# Reviewing a minibinder against a putative aspartate-semialdehyde dehydrogenase

A tyrosine stands out on one strand of the target, a putative bacterial aspartate-semialdehyde dehydrogenase, offering both a ring to pack against and a hydroxyl to hydrogen-bond. The starting design is a 94-residue minibinder that covers it. Every structure and binding effect described here is a computer prediction, not a measurement.

Target sequence: MKQVGIVGWRGMVGSVLLQRMIEENDFDDITAHFFSTSSAGAPGPVINGRSDRLKDANSLSALAEMDIIITCQGGDYTKAIYPALINHGWQGYWIDAGFGAADG

Starting binder: DRKSGPSVKVNVFYPAKTDDGKIKDASARLFNKNKKKWKEVPKPKSLSVNKDGTSISVDYTVKDPDDPIHRLVIVIKLGSGKEDTISIPVALSN

A model of the two together, with the target as the first chain:
Amino acid sequence: MKQVGIVGWRGMVGSVLLQRMIEENDFDDITAHFFSTSSAGAPGPVINGRSDRLKDANSLSALAEMDIIITCQGGDYTKAIYPALINHGWQGYWIDAGFGAADG
Amino acid sequence: DRKSGPSVKVNVFYPAKTDDGKIKDASARLFNKNKKKWKEVPKPKSLSVNKDGTSISVDYTVKDPDDPIHRLVIVIKLGSGKEDTISIPVALSN
């Protein structure tokens, strides 16, 4: 089962986006992990009645466990973390998606 | 004056250690949900694979969207002949 890391989920996670993912069964064939740059250890979103704590988006070892990383943190995060993750030996898809929130 | 209409910009990166792992080709389709069914947005504003085969850039402008959430489907062909499909929800931004 694919391990999918989602970084910056608060910028992605208006109730509509997350609800849309649930409605479309996006979580059925994957294990989702939610990462934060500022709130690691806080409760993550509730998916199908369960919730995990947010993982540290600056932890290369935690990110390296993912097969796919989807980030909405913006280009500065990608420029800082992706090269380091590659040097850590990671082989997977990194998807930089500029979701939703105002530029700030 | 940044507004040119709601847009989606997605970059996909894949570390290419060998020619077999390089991105050789990519295609994208973007769908919005219109009254409980999916409707394809006409061709992207741009879609490109970099010269090193390590990234894909996809850019759409969506005129008059009915729904702020869209589904982006990217099909990736690697040098090995392997095809991967990425299907993700995306939110439009202004």

The binder's first strand pairs with this target strand, N11 and F13 making backbone hydrogen bonds to target D96 and W94. Binder V12, Y14, I76, D84 and I86 surround the tyrosine, Y93, while binder D67 and R71 form salt bridges to a helical patch containing target R20, E24 and D26. Each variant is made from the best design so far and judged against it.

## 1. G5F

G5F, in a loop near the binder's N terminus, is predicted to be helpful and is kept. Neither glycine nor phenylalanine holds a stable contact with the target here, so the contacts do not explain the gain.

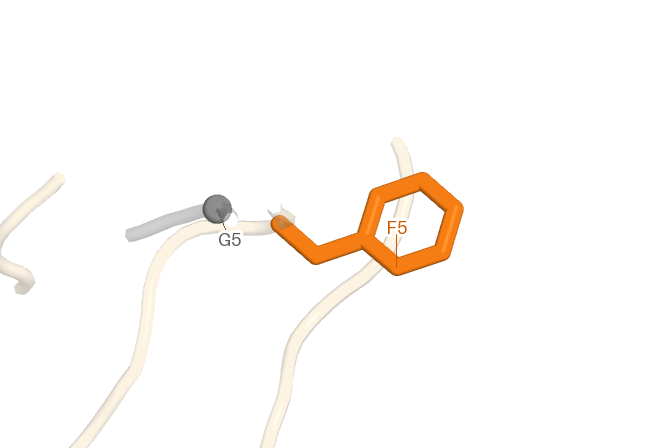
G5F is shown with the old residue in gray and the new in orange; target residues, otherwise blue, are too distant to be drawn. The close-ups each come from a single predicted structure, whose polar contacts are dashed; the text counts only contacts that most of the models share.

## 2. P6N/H70D

Together, P6N/H70D are predicted to be helpful, and both carry forward. Neither old residue engages the target steadily. In the first strand, N6 now makes a backbone hydrogen bond with target G100 and rests against A102, plausibly because asparagine suits strand pairing better than proline. In the sixth strand, D70 gains a backbone hydrogen bond to target R20, although it sits near the like charge of E24.

The pose also shifts: binder F5 settles onto target V16 and F99, and binder K3 onto M12, while contacts including the salt bridge from binder D67 to R20 disappear. Neither substitution can be credited alone.

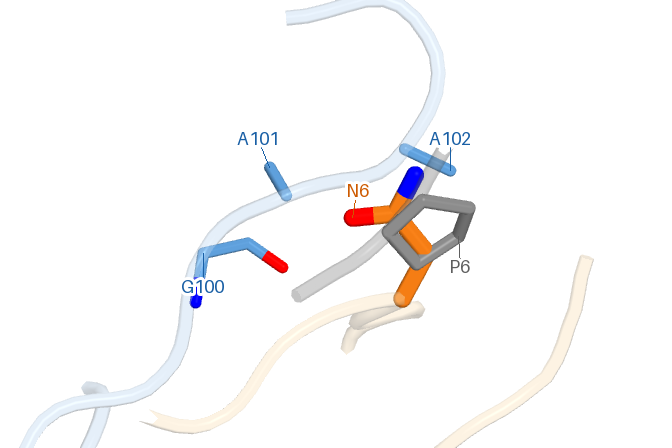
P6N is shown with target G100, A101 and A102.

## 3. N6P/F13Y

The pair N6P/F13Y is predicted to be harmful and is dropped. Y13 keeps phenylalanine's contacts with target Y82 and W94, but P6 loses the backbone bond to target G100. Binder F5 leaves target V16 and F99 for A102 and G104. Proline looks the likelier cause, though it is not tested alone.

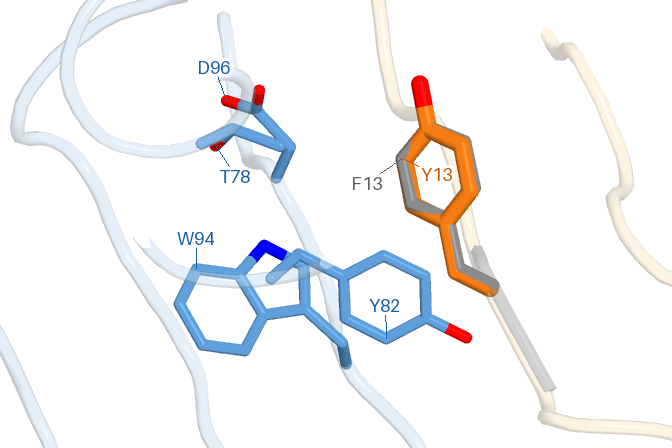
F13Y appears beside target T78, Y82, W94 and D96.

## 4. I76L

In the sixth strand, I76L is predicted to be harmful, so isoleucine stays. It packs against target Y93, which leucine only grazes. Moving the side chain's branch point seems to spoil the fit, despite a new salt bridge from binder R71 to target E24.

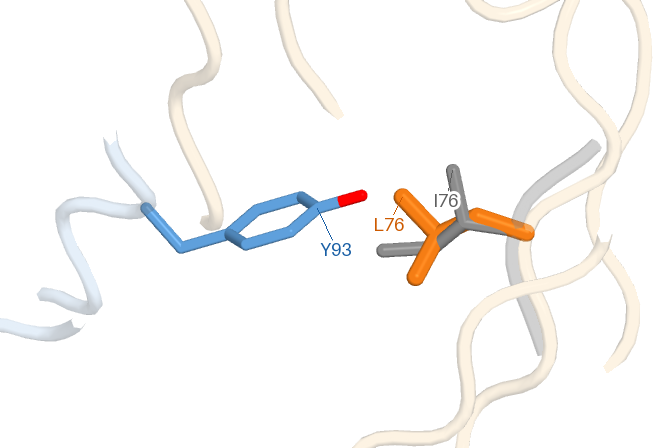
I76L is shown with target Y93.

## 5. F5G/N6P

Restoring two starting residues with F5G/N6P is predicted to be very harmful and is rejected. The packing of F5 on target M12, V16, F99 and G100 vanishes, along with the backbone bond from N6 to G100. Binder D70 also loses its bond to target R20. The drop exceeds that of variant 3, which suggests that the phenylalanine matters in addition to the strand pairing.

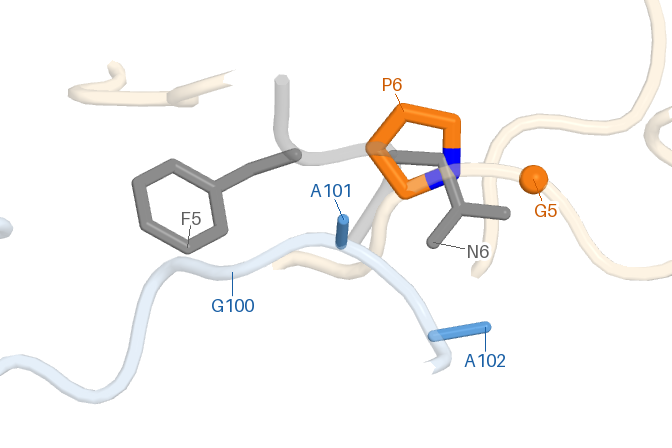
F5G/N6P is shown near target G100, A101 and A102, with the old binder laid onto the new pose.

## 6. V12W

V12W is predicted to be harmful and is not kept. Both side chains reach from the first strand to target Y93 and I95, but the neighbors rearrange: binder Y14 comes off target G92, and binder P15 moves from target Q91 to Y93. The indole may be too bulky for this spot.

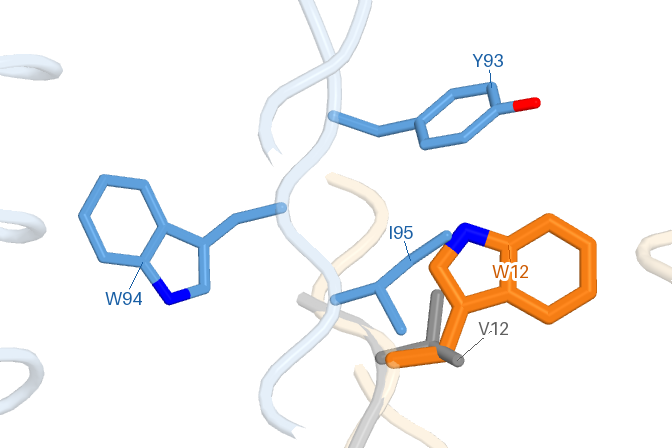
V12W appears with target Y93, W94 and I95.

## 7. D84N

Removing a seventh-strand charge with D84N is predicted to be harmful, and aspartate remains. Asparagine still touches and hydrogen-bonds target Y93, but binder I86 loses its packing on that ring. A carboxylate may be the better acceptor for the tyrosine hydroxyl.

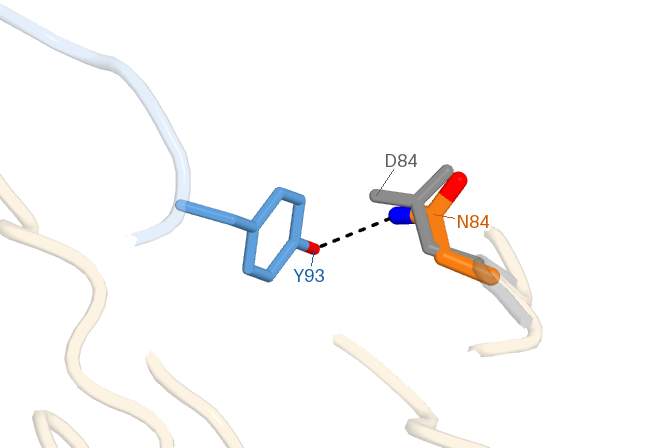
D84N is shown beside target Y93.

## 8. V10L/K37R

V10L/K37R is predicted to be harmless but no improvement, so neither substitution is adopted. In the first strand, leucine lies against target A97 just as valine does. Position 37, in the third strand, has no lasting target contact with either basic residue.

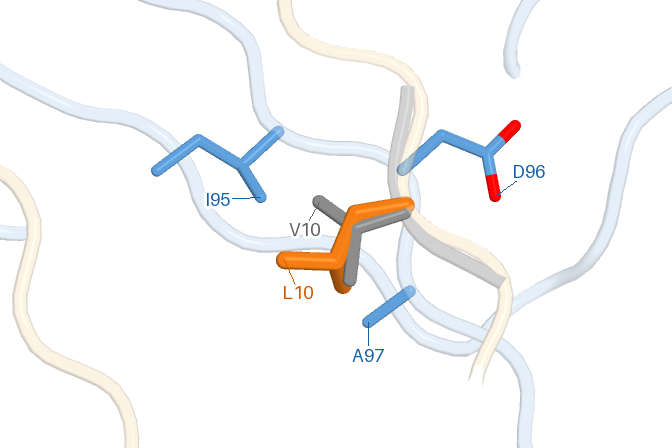
V10L appears with target I95, D96 and A97.

## 9. V90W

The loop substitution V90W is predicted to be harmful and is set aside. Tryptophan retains valine's backbone hydrogen bond to target R20 and its packing on F99, and also reaches G98. Binder K3 loses target M12, but the contacts offer no clear explanation.

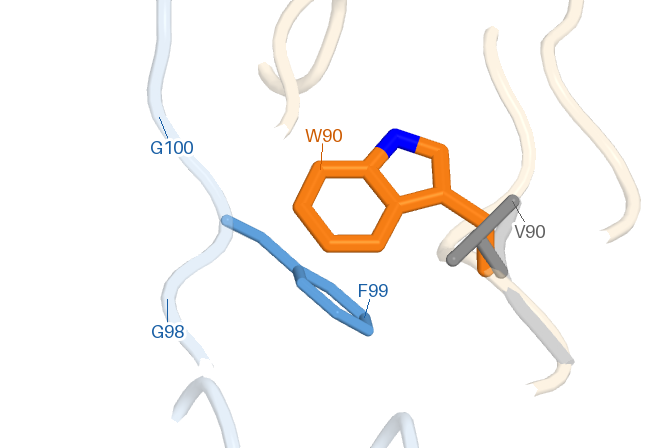
V90W is shown with target G98, F99 and G100.

## 10. V90A

Shrinking the same residue with V90A is also predicted to be harmful, so valine stays. Alanine gives up target R20 and F99 and merely brushes M21, while binder V10 and D70 lose their holds on target A97 and R20. Taken with variant 9, this suggests that a medium-sized side chain seats the loop best.

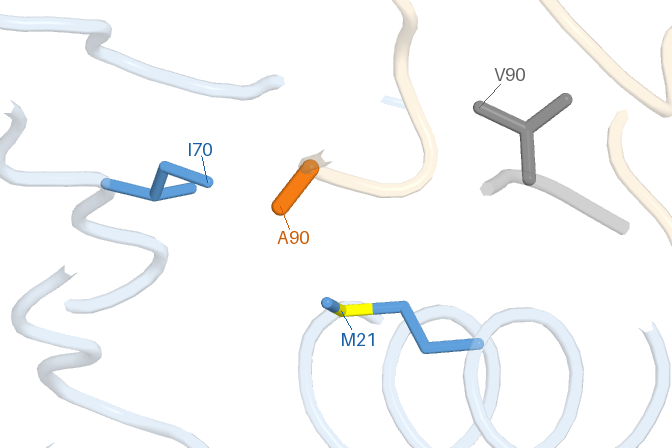
V90A is shown near target M21 and I70, with the old binder laid onto the new pose.

## 11. I88V

I88V, in the seventh strand, is predicted to be harmful and is discarded. Isoleucine lightly touches target L17 and I95, whereas valine holds neither. Binder V10 and D70 again lose target A97 and R20, so the extra carbon may help support the surrounding interface.

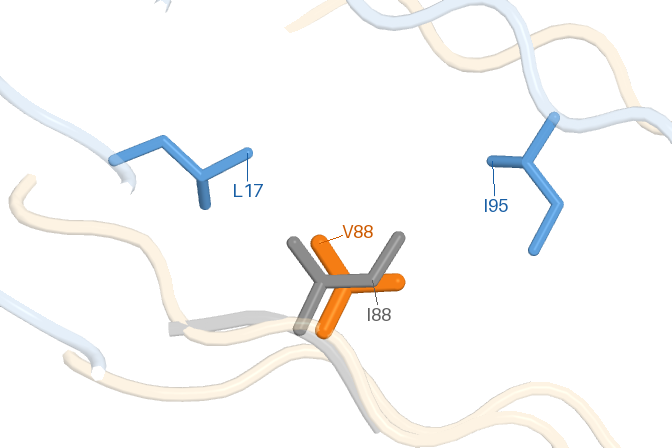
I88V appears beside target L17 and I95.

## 12. F5H

Exchanging rings with F5H is predicted to be harmful, leaving phenylalanine in place. Histidine still meets target M12, F99 and G100 but not V16, and binder K3 comes away from M12. A smaller, more polar ring probably suits this hydrophobic patch less well.

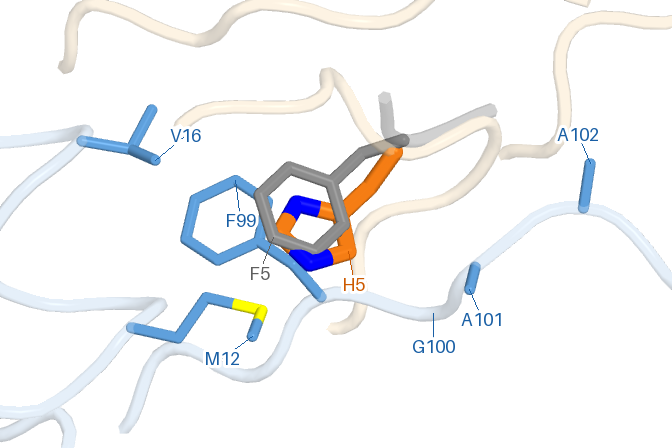
F5H is shown among target residues including M12, V16, F99 and G100.

## 13. I76T

I76T is predicted to be harmful and is not carried forward. Threonine keeps contact with target Y93 and even adds a hydrogen bond to it. Since leucine also fares worse, the position appears to need both the shape and the nonpolar bulk of isoleucine.

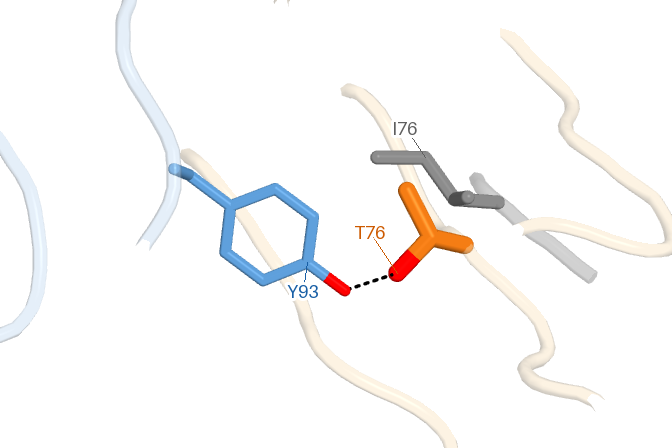
I76T appears with target Y93.

## 14. L78F

Enlarging a sixth-strand residue with L78F is predicted to be harmful, and leucine is retained. Both side chains only skim target Y93, so the ring adds no real packing. The contacts leave the penalty unexplained.

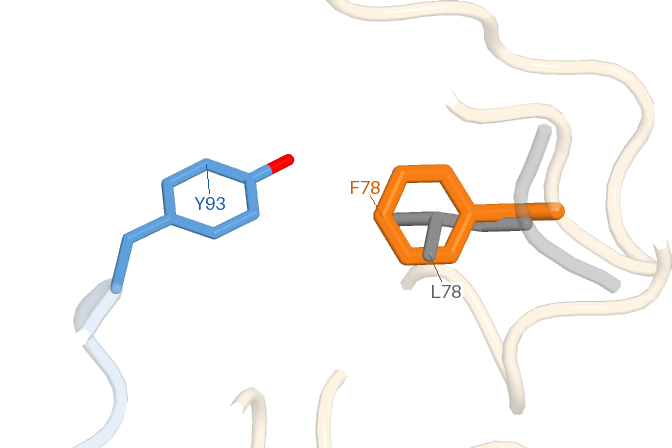
L78F is shown near target Y93.

## 15. N11Y

N11Y is predicted to be harmless, with no clear gain, and is not adopted. Tyrosine makes the same first-strand hydrogen bond to target D96 as asparagine, a bond that involves only backbone atoms.

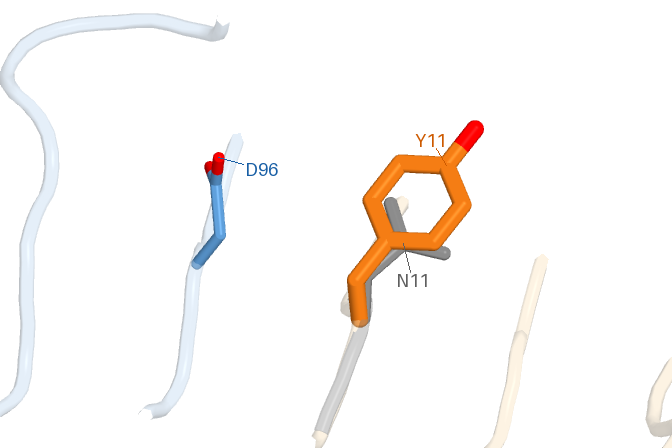
N11Y appears beside target D96.

## 16. N11S

The effect of N11S is predicted to be neutral, so the best design so far keeps asparagine. The backbone bond to target D96 persists. With large and small replacements faring alike, this side chain seems to matter little.

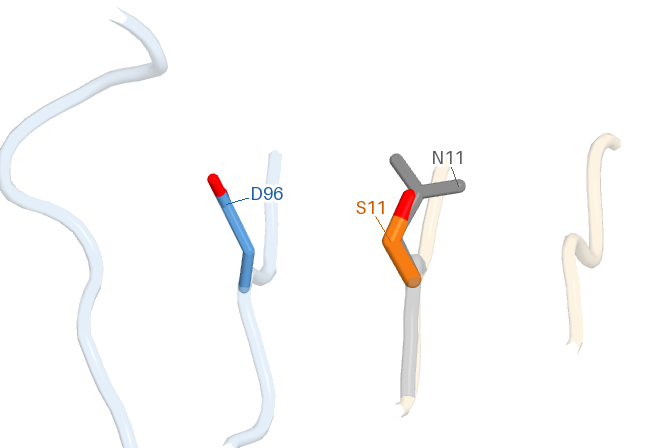
N11S is shown with target D96.

## 17. V8L

V8L, in the first strand, is predicted to be helpful and is kept. Both residues lie against target F99, and binder P89 gains contact with target D26. The longer leucine may fit the F99 ring more snugly, although its own partner is unchanged.

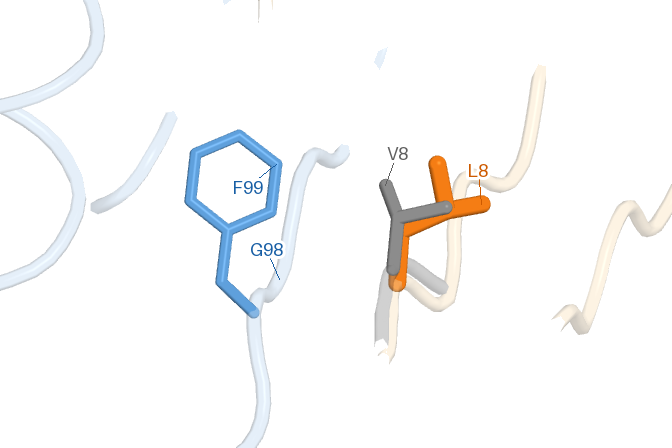
V8L appears with target G98 and F99.

## The resulting design

The best design overall carries G5F/P6N/V8L/H70D. It is predicted to be far better than the start, and its interface is modelled with confidence.

Final binder: DRKSFNSLKVNVFYPAKTDDGKIKDASARLFNKNKKKWKEVPKPKSLSVNKDGTSISVDYTVKDPDDPIDRLVIVIKLGSGKEDTISIPVALSN

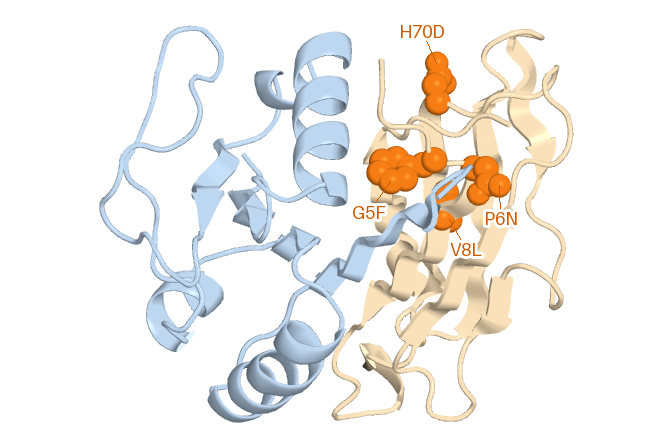
The whole final complex shows the target in pale blue and the binder in pale orange, with side chains that differ from the start as orange spheres.

## What this target wants

The predictions favor a binder strand that pairs with the target from W94 to G100, through the backbones of binder residues 6, 7, 9, 11 and 13. Position 11 tolerates varied side chains, and position 10 appears to accept valine or leucine. Around target F99, the preference is nonpolar: phenylalanine at binder position 5, which also covers target M12, V13 and V16, leucine at 8 and valine at 90.

Around target Y93, the predictions favor binder V12, I76 and D84, with L78 nearby and I88 toward target I95. Binder F13 lies on target Y82 and W94. Binder D70 and R71 form salt bridges with target R20 and D26, though neither is tested alone.

The predictions argue against proline at binder position 6, glycine or histidine at 5, large aromatics at 12, 78 or 90, smaller residues at 88 or 90, and even conservative exchanges at 76 and 84.